Mutating a minibinder against a cupin protein

The target is a cupin type-2 domain-containing protein from Pseudomonadota: MPGPGETSLAIYDFPPDTVMQNPTDVGQMIEELGGALPGLFECFEPDHPGMHTTPTIDYGILLQGELWLELDNGEQKLIRPGEIVIQRGTRHAWRNKSDQIARALFVMIGMKRD

The starting binder is: MKIKMLYKEPNFIAVFYKFRDNLFLVRISKENGIVRANFYLIKGDGSLSEEDKREIQREAEKHL

Backbone model:
Amino acid sequence: MPGPGETSLAIYDFPPDTVMQNPTDVGQMIEELGGALPGLFECFEPDHPGMHTTPTIDYGILLQGELWLELDNGEQKLIRPGEIVIQRGTRHAWRNKSDQIARALFVMIGMKRD
Amino acid sequence: MKIKMLYKEPNFIAVFYKFRDNLFLVRISKENGIVRANFYLIKGDGSLSEEDKREIQREAEKHL
Repeated sequence: MPGPGETSLAIYDFPPDTVMQNPTDVGQMIEELGGALPGLFECFEPDHPGMHTTPTIDYGILLQGELWLELDNGEQKLIRPGEIVIQRGTRHAWRNKSDQIARALFVMIGMKRD
Repeated sequence: MKIKMLYKEPNFIAVFYKFRDNLFLVRISKENGIVRANFYLIKGDGSLSEEDKREIQREAEKHL
């Protein structure tokens, strides 16, 4: 996770949510499923699947496939290739409801949180 | 012990679990009364004792 004023850039592949239905498929996609998690673990919620909040400004662009952005109260927005999402420390989750891998680029900018 | 929910269905859950310097995805399912757990290493050396596995399974089962 980038510190205050620092930036990071990464491309993540999001397997279809249905990969979780089969233990073998989970094993085959574990690197993708764990993606950003080593740096973001503490930001994820214990009880709400996939929901996380980071002290960052995030610029995300979908490169391939599709993702649903879930916000507070379960509101979901479909994001298609070429679309840009800007999040300022918001609580959210990413859902891949398709049967294909989604690929997204993220630039994260660390916030100061005194 | 820190568990973070990733995926939840009536018959199984998947959680991220951090233990010492290890990070796992743990998938726990219940089918026909049989509980099964699969541990997938994300980062670290992958060591878990049988006691650790039982504790993780007990905590995760609370969410099934």

All structures and outcomes here are predicted by computation, and none has been checked by experiment.

1. With alanine in place of Lys4, is the binder predicted to bind worse? Yes, far worse. Lys4 lies against target Phe41 and Phe44 and hydrogen-bonds to the target backbone at Glu42 and Phe44. The candidate has no reliable pose, perhaps because alanine lacks that reach. The starting design remains the parent, the best so far and the basis of the next candidate.

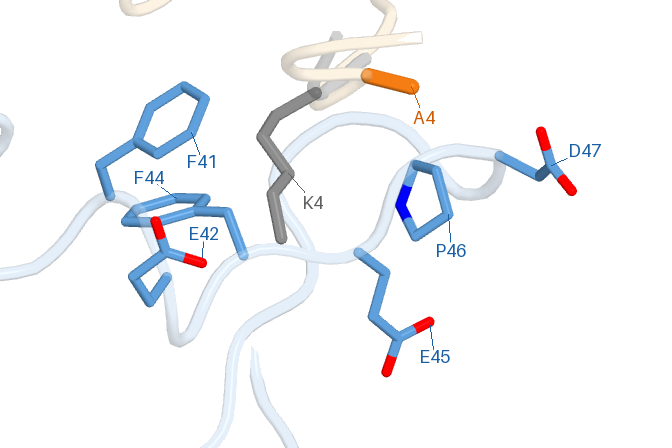
Alanine (orange) in place of Lys4 (gray) on the parent's pose, with target Phe41, Glu42 and Phe44 (blue). These views use one predicted model apiece and draw its polar contacts as dashes; the text follows the consensus of the predictions, so the two can differ.

2. Do valine in place of Met5, valine in place of Tyr17 and tyrosine in place of His63 leave predicted binding intact? No, they impair it severely. Binder Met5 pairs its backbone with target Glu45, Pro46 and Gly50 and rests on Asp47 and Pro49, while the other positions only graze the target. No dependable complex emerges, and the mutations cannot be judged separately.

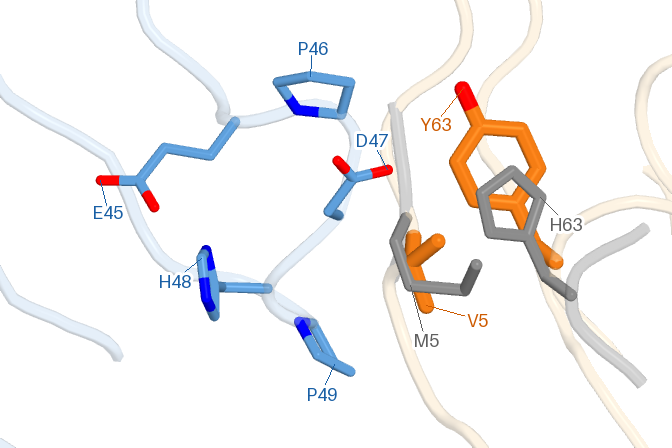
Valine in place of Met5 and tyrosine in place of His63 on the parent's pose, with target Asp47 and Pro49.

3. Would methionine in place of Ala14 be a gain or a loss for binding? A large predicted loss. The binder's small alanine sits against target Met20. New contacts are uncertain, but a long side chain may not fit there.

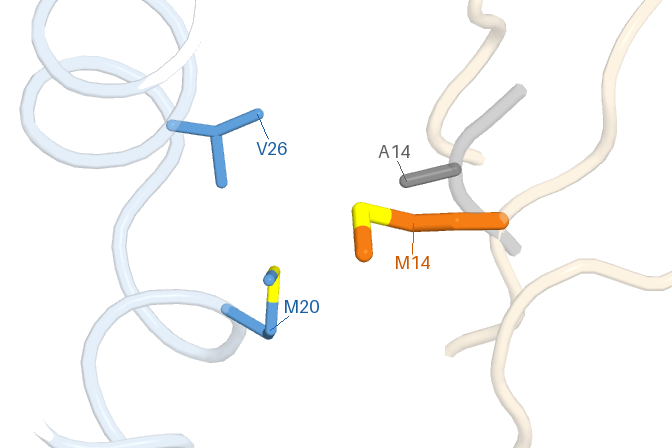
Methionine in place of Ala14, with target Met20 and Val26.

4. What is the effect of tyrosine in place of Met5? It is unfavourable: modelled binding suffers greatly, and the binder's placement becomes uncertain. Tyrosine could in principle keep methionine's backbone hydrogen bonds, so its rigid ring may be what fits poorly along the target loop.

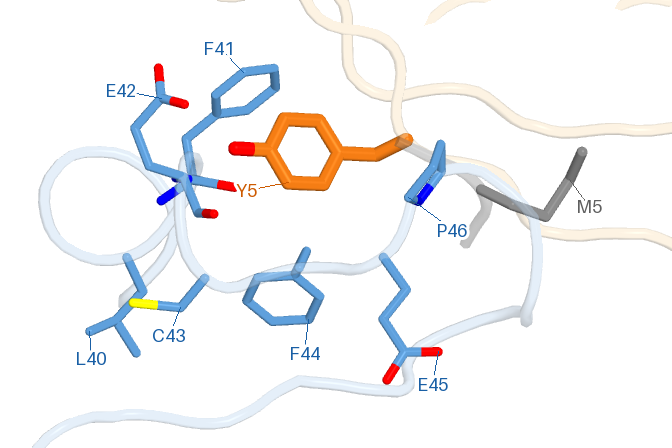
Tyrosine in place of Met5 on the parent's pose, with target Phe41, Phe44 and Glu45.

5. Do glycine in place of Leu6, aspartate in place of Phe12 and valine in place of Leu23 make the association less stable? Yes, much less stable in the prediction. Binder Leu6 and Phe12 cover target Met20, and binder Leu23 meets target Leu37, Pro38 and Phe41. Each mutation removes nonpolar surface, which may be why no clear pose is found.

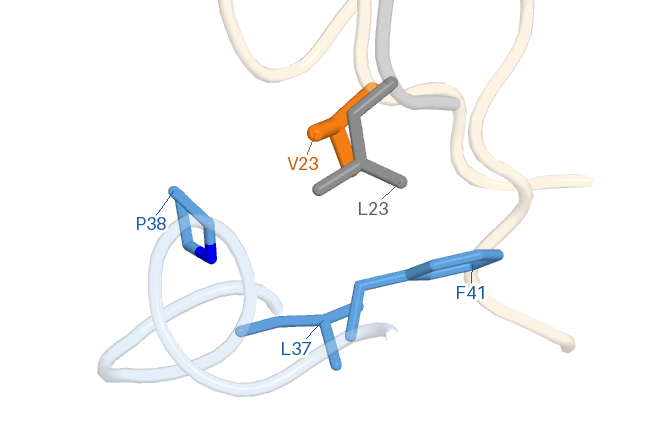
Valine in place of Leu23 on the parent's pose, with target Leu37, Pro38 and Phe41.

6. Could glutamate in place of Met5, isoleucine in place of Leu6 and glutamate in place of Ala14 tighten the binder's hold? No, the predicted hold is far looser, with no trustworthy pose. Charges replace nonpolar side chains beside target Asp47 and Met20, so repulsion and charge burial are both plausible costs.

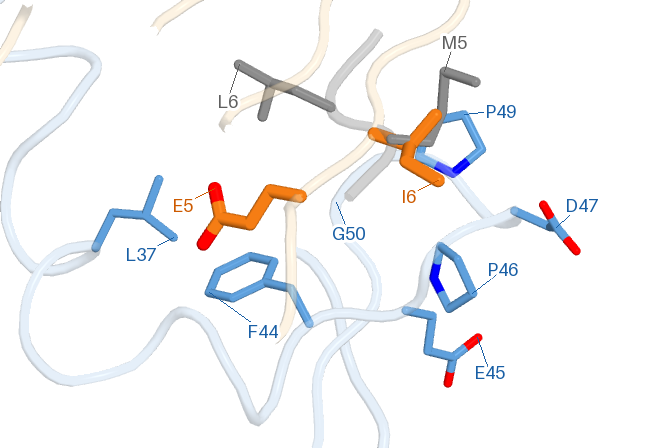
Glutamate in place of Met5 and isoleucine in place of Leu6 on the parent's pose, with target Phe44, Asp47 and Pro49.

7. Is binding worse with tyrosine in place of Phe12, arginine in place of Lys18 and valine in place of Tyr40? Yes, it is predicted to be far worse. Binder Phe12 touches target Met20 and Gln21, binder Lys18 forms a salt bridge with target Glu42, and binder Tyr40 hydrogen-bonds to the backbone of target Pro23. Valine cannot supply that hydrogen bond, though without a settled pose the cause stays open.

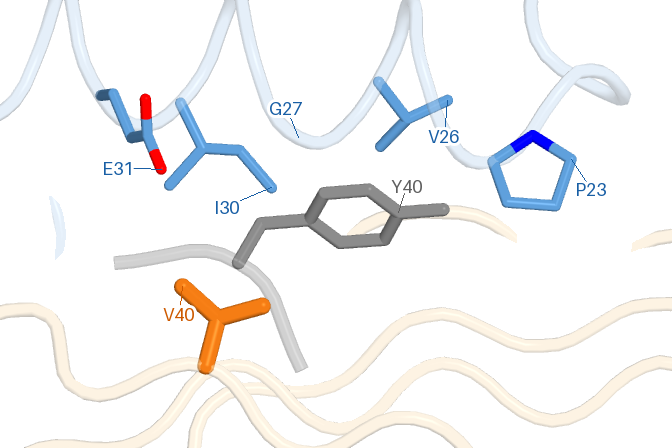
Valine in place of Tyr40, with target Pro23, Val26, Gly27 and Ile30.

8. Does tyrosine in place of the binder's Leu41 leave binding intact? No, computed binding is badly impaired. The leucine only brushes target Ile30 and the candidate cannot be placed reliably, so the contacts do not explain this result.

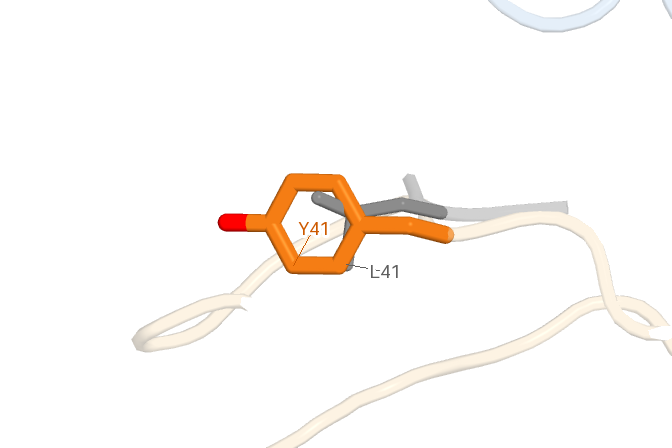
Tyrosine in place of Leu41 on the parent's pose, with no target residue close enough to draw.

9. Would tryptophan in place of Phe16, leucine in place of Ile42 and glutamate in place of Lys43 bring a gain or a loss? A heavy predicted loss. Binder Phe16 meets target Leu37 and Phe41, while binder Ile42 and Lys43 both reach target Pro38. The new arrangement is unresolved; tryptophan may crowd the patch, or glutamate may repel target Glu42.

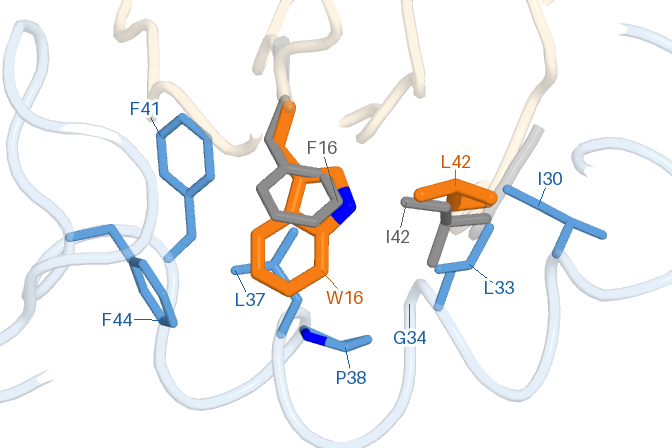
Leucine in place of Ile42 and tryptophan in place of Phe16 on the parent's pose, with target Ile30, Leu37 and Phe41.

10. How do valine in place of Met5, lysine in place of Arg27 and arginine in place of Asn38 affect binding? Very unfavourably, by prediction, and no convincing pose remains. Binder Arg27 hydrogen-bonds to the backbone of target Met20 and Gln21, which lysine may bridge less well. Changing Met5 on the binder's first strand, or its Asn38 at the fringe of target Pro23, could also contribute.

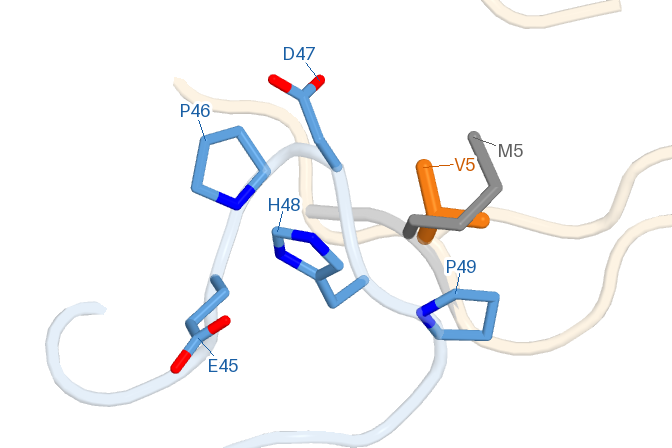
Valine in place of Met5 on the parent's pose, with target Glu45, Pro46 and Pro49.

11. Do isoleucine in place of Ala14, valine in place of Phe16 and valine in place of Leu25 destabilise the association? No, the modelled association becomes more stable. Binder Ile14 keeps target Met20 and adds Val26. Binder Val16 keeps target Phe41 but loses Leu37, and binder Val25 keeps target Ile30 while trading Leu33 for Phe41. Elsewhere, binder Leu6 gains packing on target Phe41 and Phe44 and a backbone hydrogen bond with Gly50; binder Lys4 leaves target Phe41, and binder Met5 loses target Pro46 and Asp47. These β-branched residues suit strands and may together fit the target helices better, but none can be credited alone. This candidate becomes the parent.

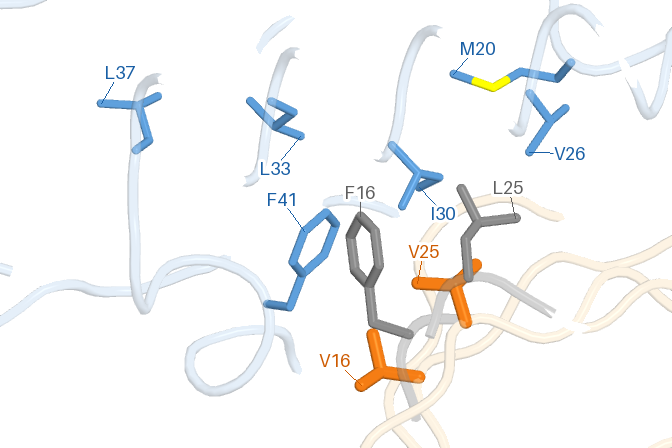
Valines in place of Leu25 and Phe16, with target Ile30, Leu33, Leu37 and Phe41.

12. Could glutamine in place of Lys8 give the binder a tighter hold? Yes, a tighter hold is predicted. Both side chains rest on target Pro49, but binder Lys4 regains its hydrogen bond to the backbone of target Glu42. The benefit may therefore come from a small shift of the first strand. This candidate is the new parent.

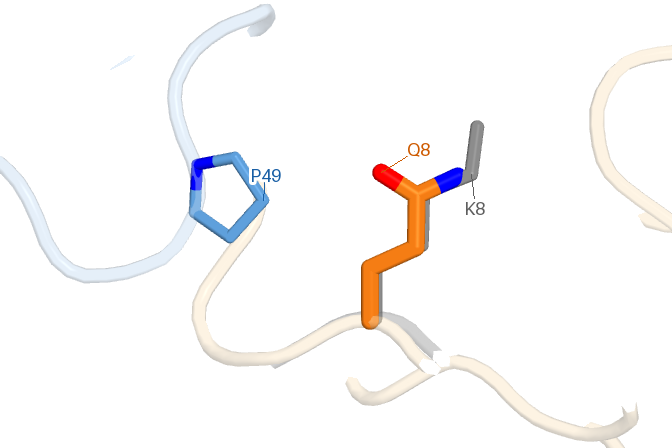
Glutamine in place of Lys8, with target Pro49.

13. Does the binder fare worse with tyrosine in place of Ile3 and methionines in place of Asn38 and Tyr40? Yes, predicted binding is far worse, with no definite pose. Binder Ile3 hardly meets target Pro46, whereas binder Asn38 now lies on target Pro23 and binder Tyr40 covers target Val26 and Gly27. Losing the tyrosine's hydrogen bond to target Pro23 is one possible cause.

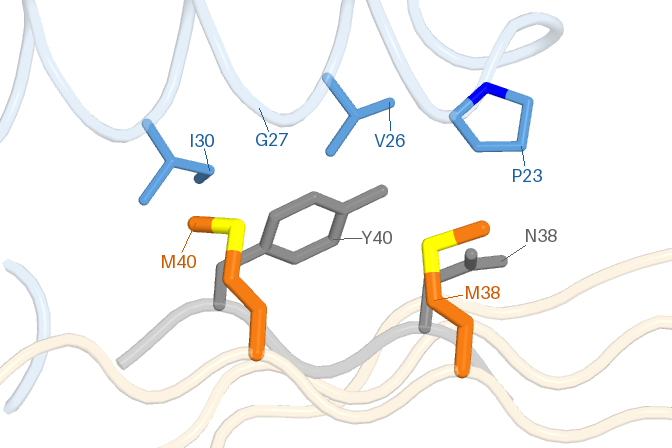
Methionines in place of Tyr40 and Asn38 on the parent's pose, with target Pro23, Val26 and Gly27.

14. Does asparagine in place of Gln8 preserve binding? No, it sharply impairs modelled binding. The contact with target Pro49 survives, but binder Tyr7 loses its packing on target Asp17. The shorter amide may seat the strand differently, although the visible change is small for so large an effect.

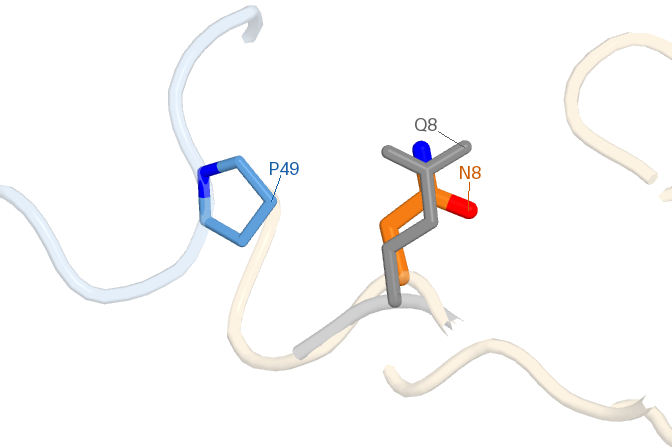
Asparagine in place of Gln8, with target Pro49.

15. Would tryptophan in place of Tyr7, arginine in place of Phe12 and glycine in place of Asn38 be a gain or a loss? A large computed loss. The parent's two rings flank target Met20, and its Asn38 meets target Pro23. With the new pose in doubt, added bulk, charge beside a nonpolar residue and a more flexible strand are all possible reasons.

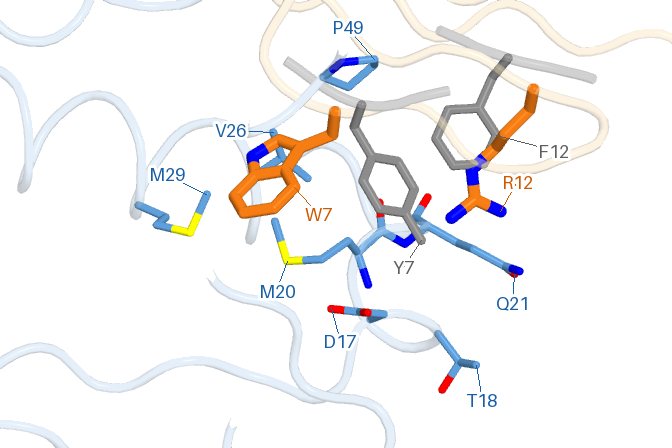
Tryptophan in place of Tyr7 and arginine in place of Phe12, with target Asp17, Met20 and Gln21.

16. What does proline in place of the binder's Leu23 do? Its effect is unfavourable: predicted binding suffers. In this parent the leucine lies against target Glu42, which proline scarcely reaches. Binder Lys4 also loses its hydrogen bond to target Glu42 and its packing on Glu45. Proline lacks a backbone NH and may distort the third strand.

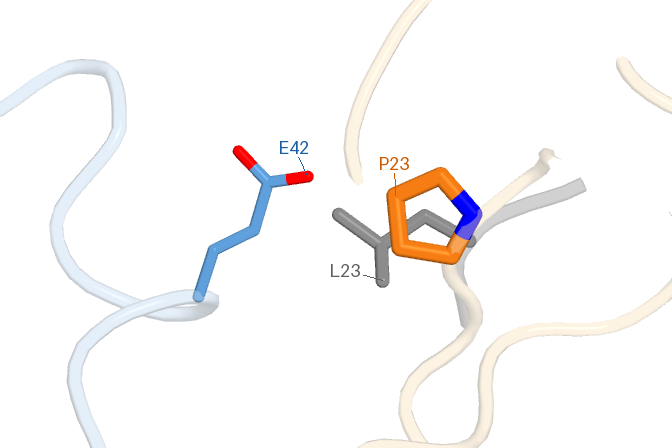
Proline in place of Leu23, with target Glu42.

17. Do lysine in place of Tyr7, glutamine in place of Asn38 and alanine in place of Tyr40 make the complex less stable? Yes, it is expected to be far less stable. The binder loses the rings that cover target Asp17, Met20, Val26 and Gly27, and its contact with target Pro23 may change too. Lost packing is a likely cause, though the new contacts cannot be established.

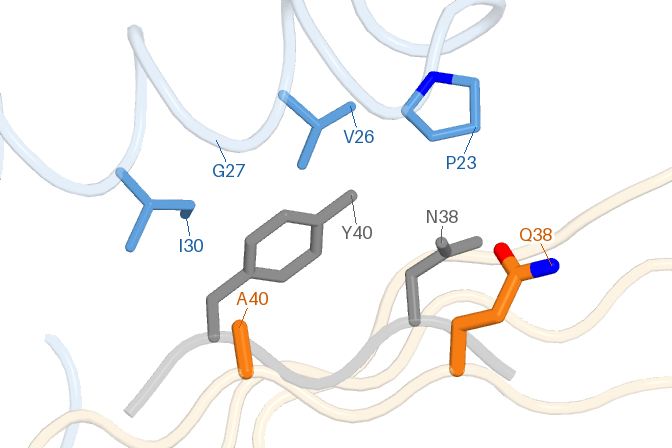
Alanine in place of Tyr40 and glutamine in place of Asn38 on the parent's pose, with target Pro23, Val26 and Gly27.

18. Could asparagine in place of Ile3 strengthen the binder's hold? No, the modelled hold is much looser. Either residue only skims target Pro46, but neighbouring binder Lys4 loses its packing on target Glu45. Isoleucine favours strand geometry more than asparagine does, so it may help by positioning that neighbour.

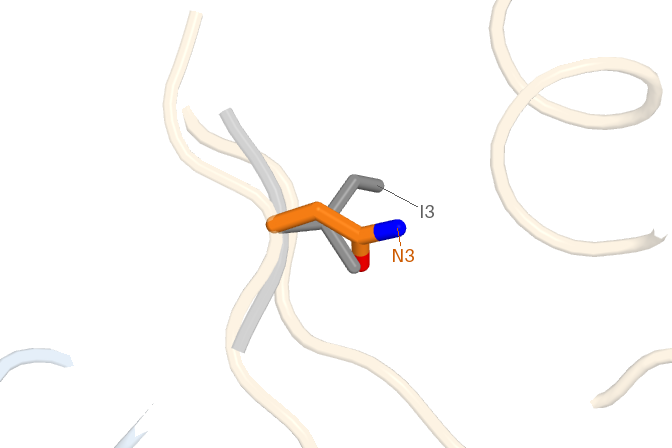
Asparagine in place of Ile3, with no target residue close enough to draw.

The best design is candidate 12, with glutamine in place of Lys8, isoleucine in place of Ala14 and valines in place of Phe16 and Leu25. It has a confidently modelled interface and is predicted to bind far better than the start. Its sequence is: MKIKMLYQEPNFIIVVYKFRDNLFVVRISKENGIVRANFYLIKGDGSLSEEDKREIQREAEKHL

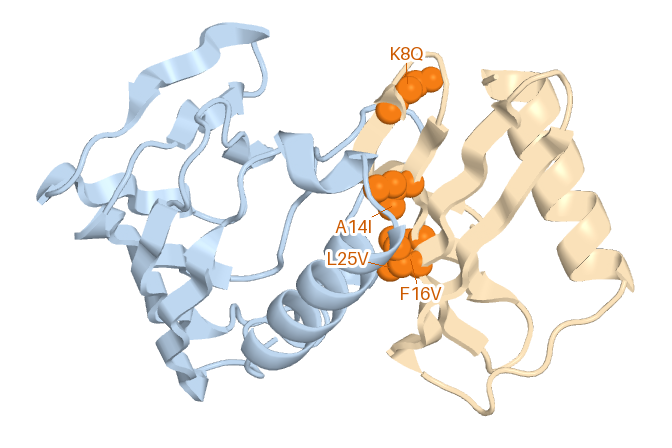
The final complex, with the target pale blue, the binder pale orange and side chains that differ from the start as orange spheres.

Against this target, the predictions favour a binder whose first strand follows the loop from Phe44 to Gly50. On the binder, Met5 and Leu6 provide backbone pairing, the long Lys4 adds hydrogen bonds, and Gln8 does better than lysine or asparagine beside target Pro49.

Facing target Met20, Val26, Ile30 and Phe41, they favour the binder's compact, branched, nonpolar Ile14, Val16 and Val25 as a set. Binder Tyr7 and Phe12 lay aromatic rings on target Met20, while binder Arg27 and Tyr40 hydrogen-bond to the nearby target backbone. These appear worth keeping, though they were changed only alongside other mutations. Binder Lys43 supplies a positive partner for target Glu42.

The predictions argue against shortening binder Lys4, putting tyrosine at position 5, methionine at 14 or proline at 23, and, less certainly, adding charge beside target Met20. Even binder Ile3 and Leu41, which hardly meet the target, should not be assumed free to change.